# Mutating a nanobody against a Chitinophaga lipocalin-like protein

The target is a lipocalin-like domain-containing protein from Chitinophaga: MKHMLYITIFTLLLSCSKNKAHINEPLLGKWQLSINAYSIGGPIQEHAADPAKPVIVEFKKDGTYTNSADSKYTQYSADGNRIKLTGPGATSVTLQFTITGTTLMLTPIEPMCIEGCYTKYNAVK

The starting binder is a nanobody: QVQLVESGGGLVQAGGSLRLSCAASGFTLSNYNTYWYRQAPGKEREWVAAIYRIRGTTRYADSVKGRFTISRDNAKNTVYLQMNSLKPEDTAVYYCNVINIGRRGELLDYWGQGTQVTVSA

Structure prediction before any mutation:
């Protein structure tokens, strides 16, 4: 009885620590794509997202990730300023993120665009 | 289903030519930047050439400038690498790759299976 209780408590503590490892409080919630930045053969250029076809990404507290334009990735984990996205049958990707006020900027770092690229999002209430 | 398939590799003597093809299915190549990479045994994968989305601007690694030409046939959804004046150091597996963000912010990272190019002295 006491031995079983001891094991149960230890297991729960490890689970809580693991969940904290891939949650980042400022990242939580919905973000609407506002800018794509990429090269067409010269310097990176910013392109405005189409407001008639909104793209929403969401980071949930349980580690769930959704992207209305891309269903490949269904889970995320955050560590420092990095996000790892995973999904069934998808190769994982690593993004660097920066939050400034209500703007989220994502930059792929693995894989990385050869010329550089990034996306910007505005927080959704 | 998205797929990139390289073809056109083979054995050629130094000074010869080969034309590689990268055929895409499941997406439109001209909407994305397309890259050729190569990897020789025991070496890191290196970038060789790029053809950019929309206008088809091209860029080349210094080691292949003037010898290699990248092009795109939009009707066939295919990118080519014409390799002239081949040297033994061009021996490698050649890969085509689409790695960039789409118009809706999605990250693409697709690779073909590779095609072997062997240049004999």
């Amino acid at each position: 009885m006491k031995h079983m209780l001891y094991i149960t408590i230890f297991t729960l503590l490890l689970s809580c620590s693991k969940n904290k490892a891939h949650i980042n409080e400022p990242l939580l919630g919905k973000w609407q794509l506002s800018i794509n930045a990429y090269s067409i053969g010269g310097p990176i250029q910013e392109h405005a997202a189409d407001p008639a076809k909104p793209v929403i990404v969401e980071f949930k507290k349980d580690g769930t990730y959704t992207n209305s334009a891309d269903s490949k990735y269904t889970q995320y984990s955050a560590d420092g300023n990095r996000i790892k996205l995973t999904g069934p049958g998808a190769t994982s990707v690593t993004l660097q993120f920066t939050i400034t006020g209500t703007t989220l900027m994502l930059t792929p770092i693995e894989p990385m665009c050869i010329e550089g690229c990034y996306t910007k999002y505005n927080a959704v209430k | 289903q998205v797929q990139l398939v390289e073809s056109g590799g083979g054995l050629v003597q130094a000074g010869g030519s080969l034309r590689l093809s990268c055929a895409a299915s499941g997406f439109t190549l001209s909407n994305y930047n397309t890259y050729w990479y190569r990897q020789a045994p025991g070496k890191e994968r290196e970038w060789v050439a790029a053809i950019y989305r929309i206008r088809g601007t091209t860029r080349y690694a210094d080691s292949v400038k003037g010898r290699f030409t990248i092009s795109r046939d939009n009707a066939k959804n295919t990118v080519y690498l014409q390799m002239n004046s081949l040297k033994p150091e061009d021996t490698a597996v050649y890969y085509c790759n689409v790695i960039n963000i789409g118009r809706r912010g999605e990250l693409l990272d697709y690779w073909g299976q590779g095609t072997q190019v062997t240049v004999s002295a």

Numbering is sequential along each chain, with no antibody scheme. The binder's CDR1 and CDR2 loops meet target loop residues Ser39 to Gly41, Ile114 and Glu115. CDR3 covers target strand residues Asn36 and Tyr38 and a nonpolar patch formed by Val93, Pro108 and Pro111.

All structures here are predicted, and each mutation's effect is inferred by computation rather than measured. Each step mutates the parent, the best design so far.

## The CDR3 contact surface

Step 1 is Ile101Trp, at a CDR3 residue lying against target Asn36, Tyr38 and Cys117. The mutation is predicted to destabilize the complex and is dropped. Tryptophan keeps target Cys117 but trades the others for Leu106, Pro108, Tyr118 and Thr119, while binder Arg104 leaves target Val55 and Ala69. The bulky ring probably disturbs the loop's fit.

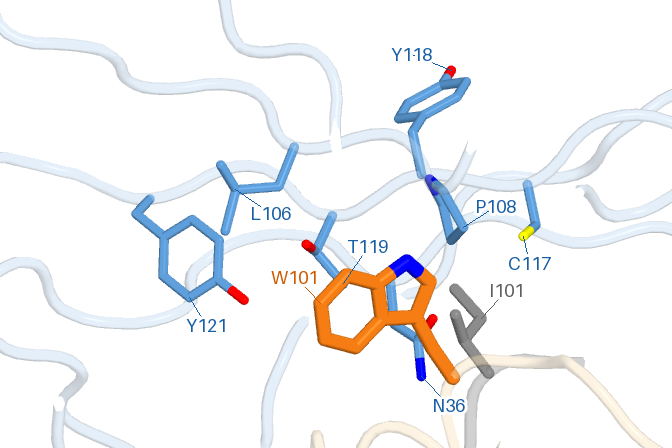
Ile101Trp near target Asn36, Cys117 and Tyr118, with the old side chain gray, the new one orange and target residues blue. Here and below, any dashes link polar atoms that lie close in one sampled model; the discussion ignores those that don't recur across predictions.

Step 2, Ile99Gln, replaces a side chain resting on target Pro111. It is predicted to be harmful, so the parent stands. Glutamine hydrogen-bonds to the target backbone at Met112 and Ile114, which apparently does not repay the lost nonpolar contact and the cost of taking an amide out of water.

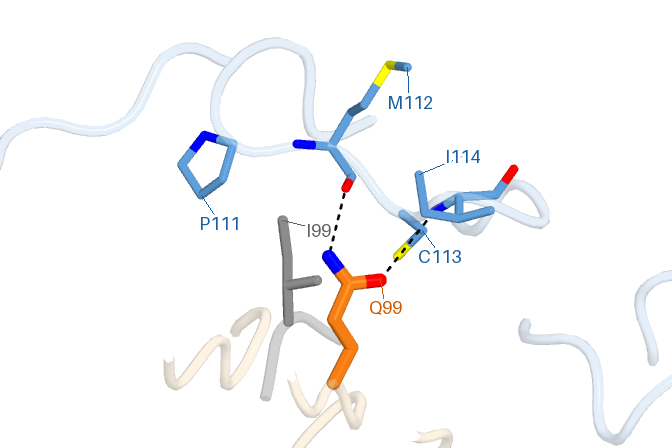
Ile99Gln beside target Pro111 through Ile114.

In step 3, Leu107Phe alters the residue covering target Val93, Pro108 and Pro111. This is predicted to stabilize the complex, and the variant becomes the parent. Phenylalanine keeps those partners, and its backbone gains a hydrogen bond to target Lys72. A flat aromatic face plausibly suits the proline rings.

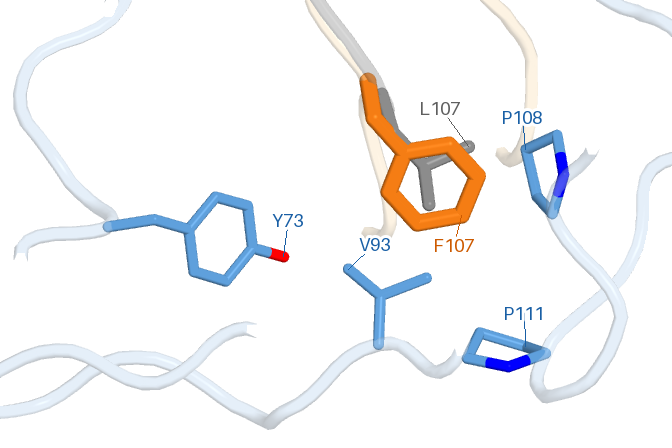
Leu107Phe with target Tyr73, Val93, Pro108 and Pro111.

Step 4 makes Asn100Ile, where the asparagine only grazes target Cys113. The mutation is predicted to be severely damaging and is discarded. Isoleucine finds no lasting contact, and the binder docks differently. A branched, nonpolar residue here may favor another loop shape.

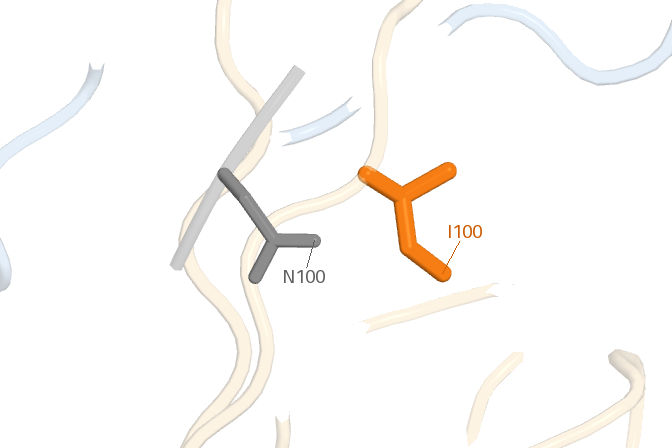
Asn100Ile, with the parent superimposed on the variant's pose and no target residue near enough to draw.

## Around target Tyr38 and the adjoining loop

Step 5 is Arg53Tyr, in CDR2, where arginine lies along target Tyr38 and Ile40. It is predicted to be very harmful, and arginine stays. The variant cannot be placed reliably on the target, so no contacts are available to explain the loss.

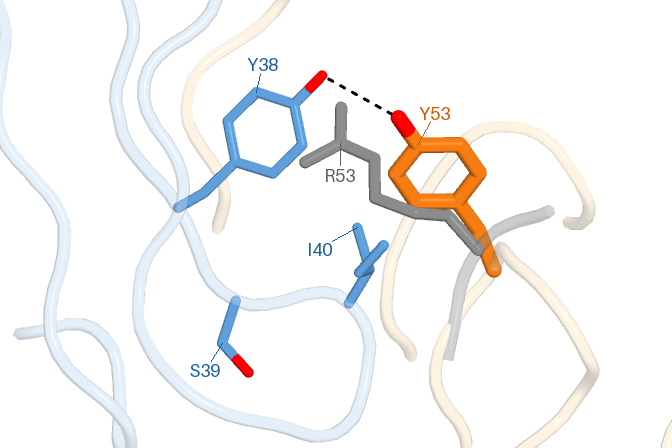
Arg53Tyr near target Tyr38, Ser39 and Ile40.

Step 6, Ile101Leu, changes a residue now touching target Asn36, Ala37, Tyr38 and Cys117. This is predicted to destabilize the complex greatly and is rejected. Leucine contacts target Cys117, Tyr118 and Thr119 and, like tryptophan, loses Asn36 and Tyr38. Since leucine and isoleucine are isomers, shape seems to matter here beyond size alone.

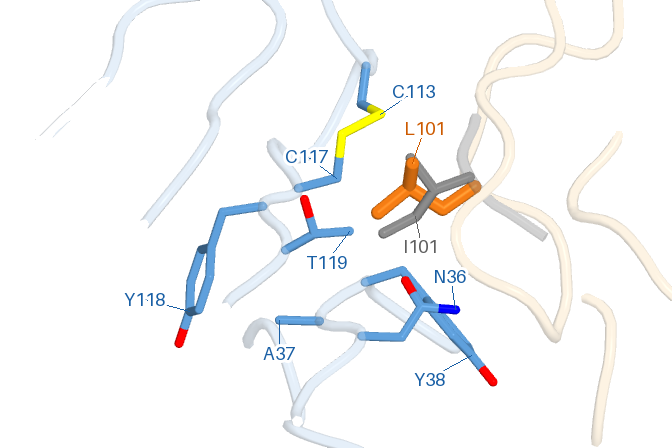
Ile101Leu among target Asn36, Tyr38, Cys117 and Thr119.

Step 7 combines Thr57Gly in CDR2 with Arg104Ile in CDR3. The threonine meets target Gly41, and the arginine target Val55 and Ala69. The pair is predicted to be highly damaging, and neither is kept. No dependable binding mode emerges, and the two effects cannot be separated.

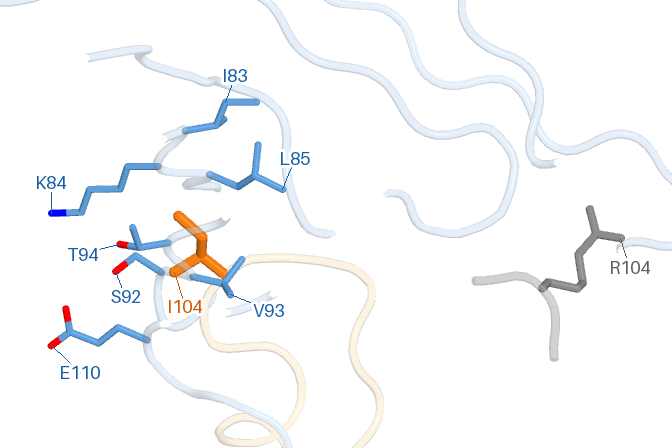
Arg104Ile, with the variant superimposed on the parent's pose, near target Ile83, Val93 and Glu110.

In step 8, Gly102Asn adds a side chain where CDR3 brushes target Asn36 and Tyr38. Predicted to be very harmful, it is set aside. The binder's placement becomes uncertain. Perhaps the loop needs glycine's small size or its unusual backbone angles.

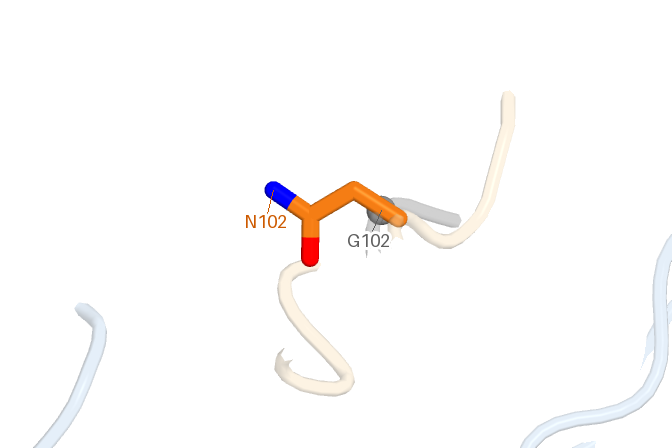
Gly102Asn, with no target residue close enough to show.

## The flanks of CDR3 and the edge of CDR2

Step 9 is Asn100Asp, at the residue skimming target Cys113. The mutation is predicted to be advantageous and joins Phe107 in the parent. Aspartate touches target Tyr38 and Cys113 only lightly, so direct contacts hardly explain the gain. Unlike isoleucine, it preserves asparagine's shape and polarity, and its charge may help organize the loop.

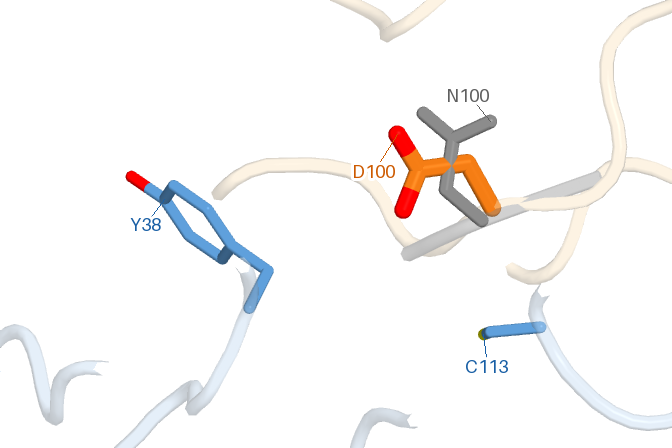
Asn100Asp with target Tyr38 and Cys113.

Step 10 pairs Glu106Trp with Phe107Val. The glutamate rests against target Asp70. The phenylalanine covers target Val93, Pro108, Pro111 and Cys113, and its backbone hydrogen-bonds to target Asp70 and Lys72. Together the mutations are predicted to destabilize the complex severely, so the parent stands. The variant has no well-defined pose. Valine may be too short for the patch, but the tryptophan could equally be responsible.

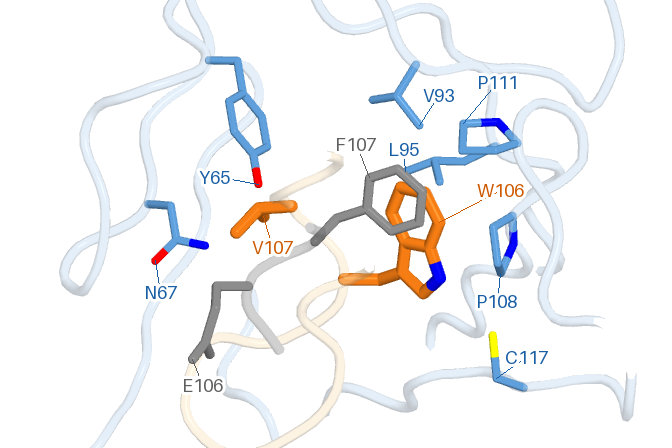
Glu106Trp and Phe107Val near target Asn67, Val93, Pro108 and Pro111.

Step 11 introduces Ile54Val in CDR2 and Asp109His in CDR3, at residues touching target Ile40 and Pro111 respectively. The combination is predicted to be helpful, and both mutations pass into the parent. Each residue keeps its partner, while a hydrogen bond to target Asn36 moves from the backbone of binder Gly105 to that of Gly102. Histidine may suit proline better than a carboxylate does, but neither mutation is tested alone.

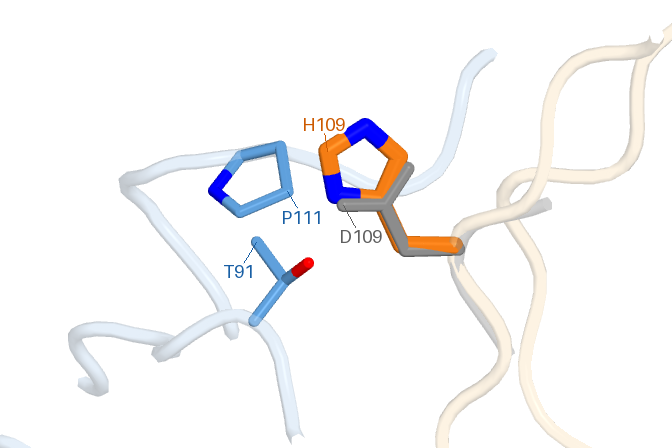
Asp109His beside target Thr91 and Pro111.

Step 12 makes Arg104Ser and Tyr110Trp. The arginine hydrogen-bonds to the backbone of target Lys53 and lies across Val55 and Ala69, while the tyrosine just reaches target Lys72. The pair is predicted to be damaging and is dropped. Serine makes only faint contacts, tryptophan makes no persistent ones, and binder Ile99 loses its backbone hydrogen bond with target Ile114. Losing arginine's reach is a plausible cause, though it is not isolated.

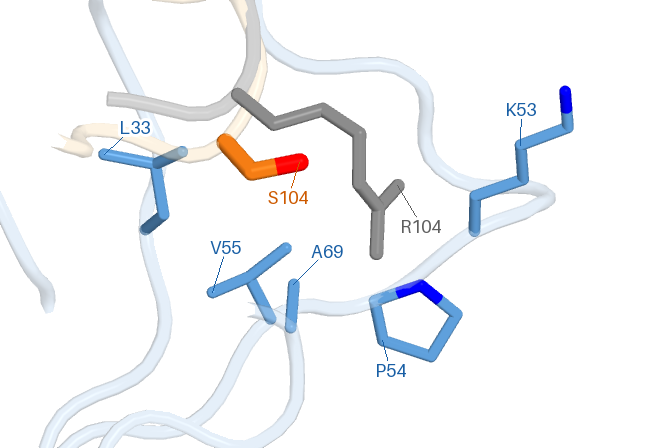
Arg104Ser with target Leu33, Lys53, Val55 and Ala69.

## The target loops at Gly41 and Glu115

Step 13, Arg59Lys, changes a CDR2 residue with no consistent target partner. It is predicted to be harmless but offers no clear gain, so arginine stays. Lysine hydrogen-bonds to the backbone of target Gly41, a bond that may be worth little in competition with water.

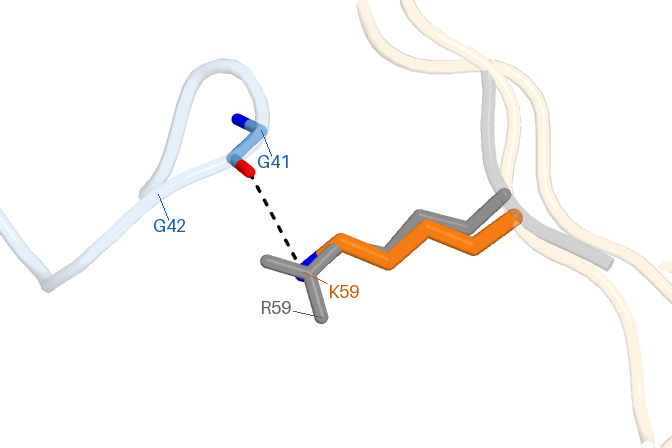
Arg59Lys near target Gly41 and Gly42.

Step 14 is Thr57Ser, where threonine now only brushes target Ile40. The mutation is predicted to be tolerated, with about the same result as the parent, and is not adopted. Serine lightly touches target Ile40 and Gly41. Threonine's methyl group apparently contributes little.

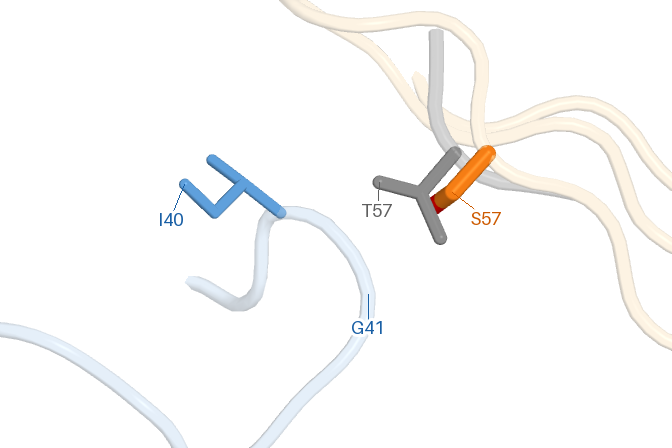
Thr57Ser beside target Ile40 and Gly41.

Step 15 combines Tyr35His in CDR1 with Tyr52Thr in CDR2. Both tyrosines lie against target Glu115 and hydrogen-bond to it. Tyr35 also meets target Ile114, and Tyr52 meets target Ile40 and Gly41. The change is predicted to be very harmful and is rejected. Histidine retains only target Ile114, and threonine only Gly41. The shorter side chains probably cannot reach the carboxylate, although their separate costs are unknown.

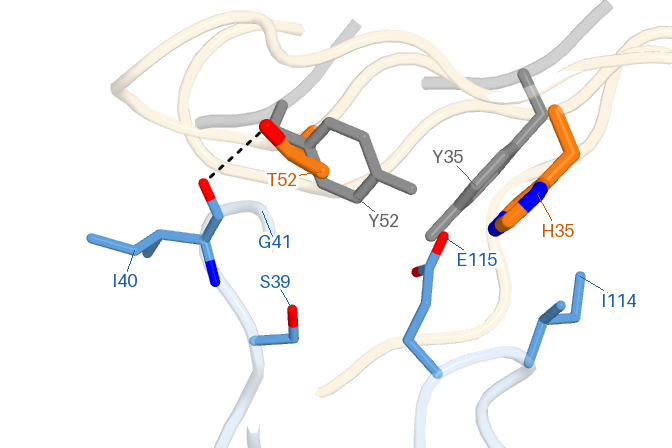
Tyr35His and Tyr52Thr with target Ile40, Gly41, Ile114 and Glu115.

Step 16 makes Arg53Lys and Ile99Glu. The arginine contacts target Tyr38 and Ile40. The isoleucine sits against target Pro111 and Ile114, sharing a backbone hydrogen bond with the latter. The pair is predicted to destabilize the complex greatly and is discarded. The binder shifts: lysine keeps only target Ile40, glutamate scarcely reaches target Met112 and Cys113, and binder Tyr35 loses target Glu115. As with glutamine, a polar group at position 99 seems ill suited to this nonpolar surface, though the lysine may share the blame.

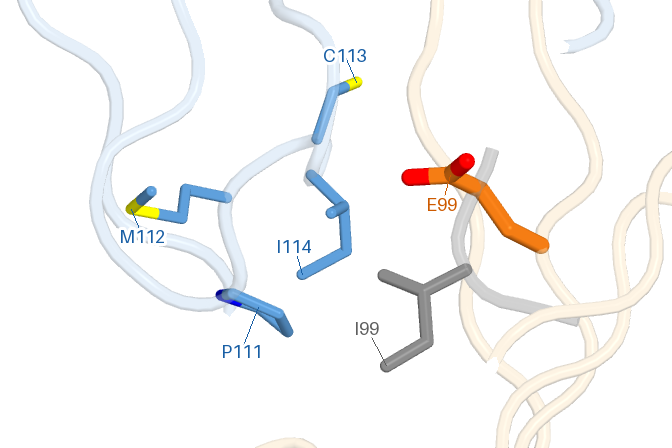
Ile99Glu beside target Pro111 through Ile114.

## The whole interface

The best design carries Ile54Val, Asn100Asp, Leu107Phe and Asp109His: QVQLVESGGGLVQAGGSLRLSCAASGFTLSNYNTYWYRQAPGKEREWVAAIYRVRGTTRYADSVKGRFTISRDNAKNTVYLQMNSLKPEDTAVYYCNVIDIGRRGEFLHYWGQGTQVTVSA

Together these mutations are predicted to stabilize the complex greatly relative to the start, and the interface is modelled with confidence.

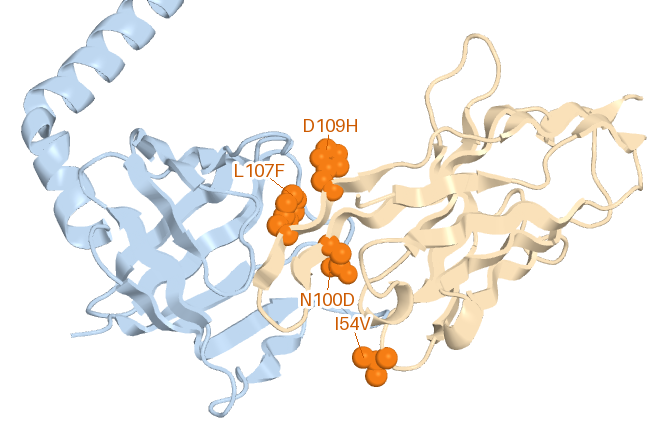
The final complex, with the target pale blue, the binder pale orange and the mutated side chains as orange spheres.

The predictions favor a binder whose CDR3 presents nonpolar side chains of particular shapes: Ile99 against target Pro111 and Ile114, Ile101 against target Tyr38 and Cys117, and aromatic Phe107 over the target's valine and proline patch. Within the loop they favor aspartate at 100 and glycine at 102, although neither relies on side-chain packing against the target.

Around this core, the favored design keeps Tyr35 and Tyr52 as hydrogen-bond donors to target Glu115, Arg53 along target Tyr38 and Ile40, and the long Arg104 reaching the backbone of target Lys53. Support for the tyrosines and Arg104, as for Val54 and His109, comes only from paired mutations. Binder positions 57 and 59 accept conservative substitutions.

The predictions argue against polar residues at binder position 99, leucine or tryptophan at 101, isoleucine at 100, asparagine at 102, tyrosine at 53, and shortening both tyrosines. A new hydrogen bond alone is not enough to improve predicted binding, especially when it replaces nonpolar packing.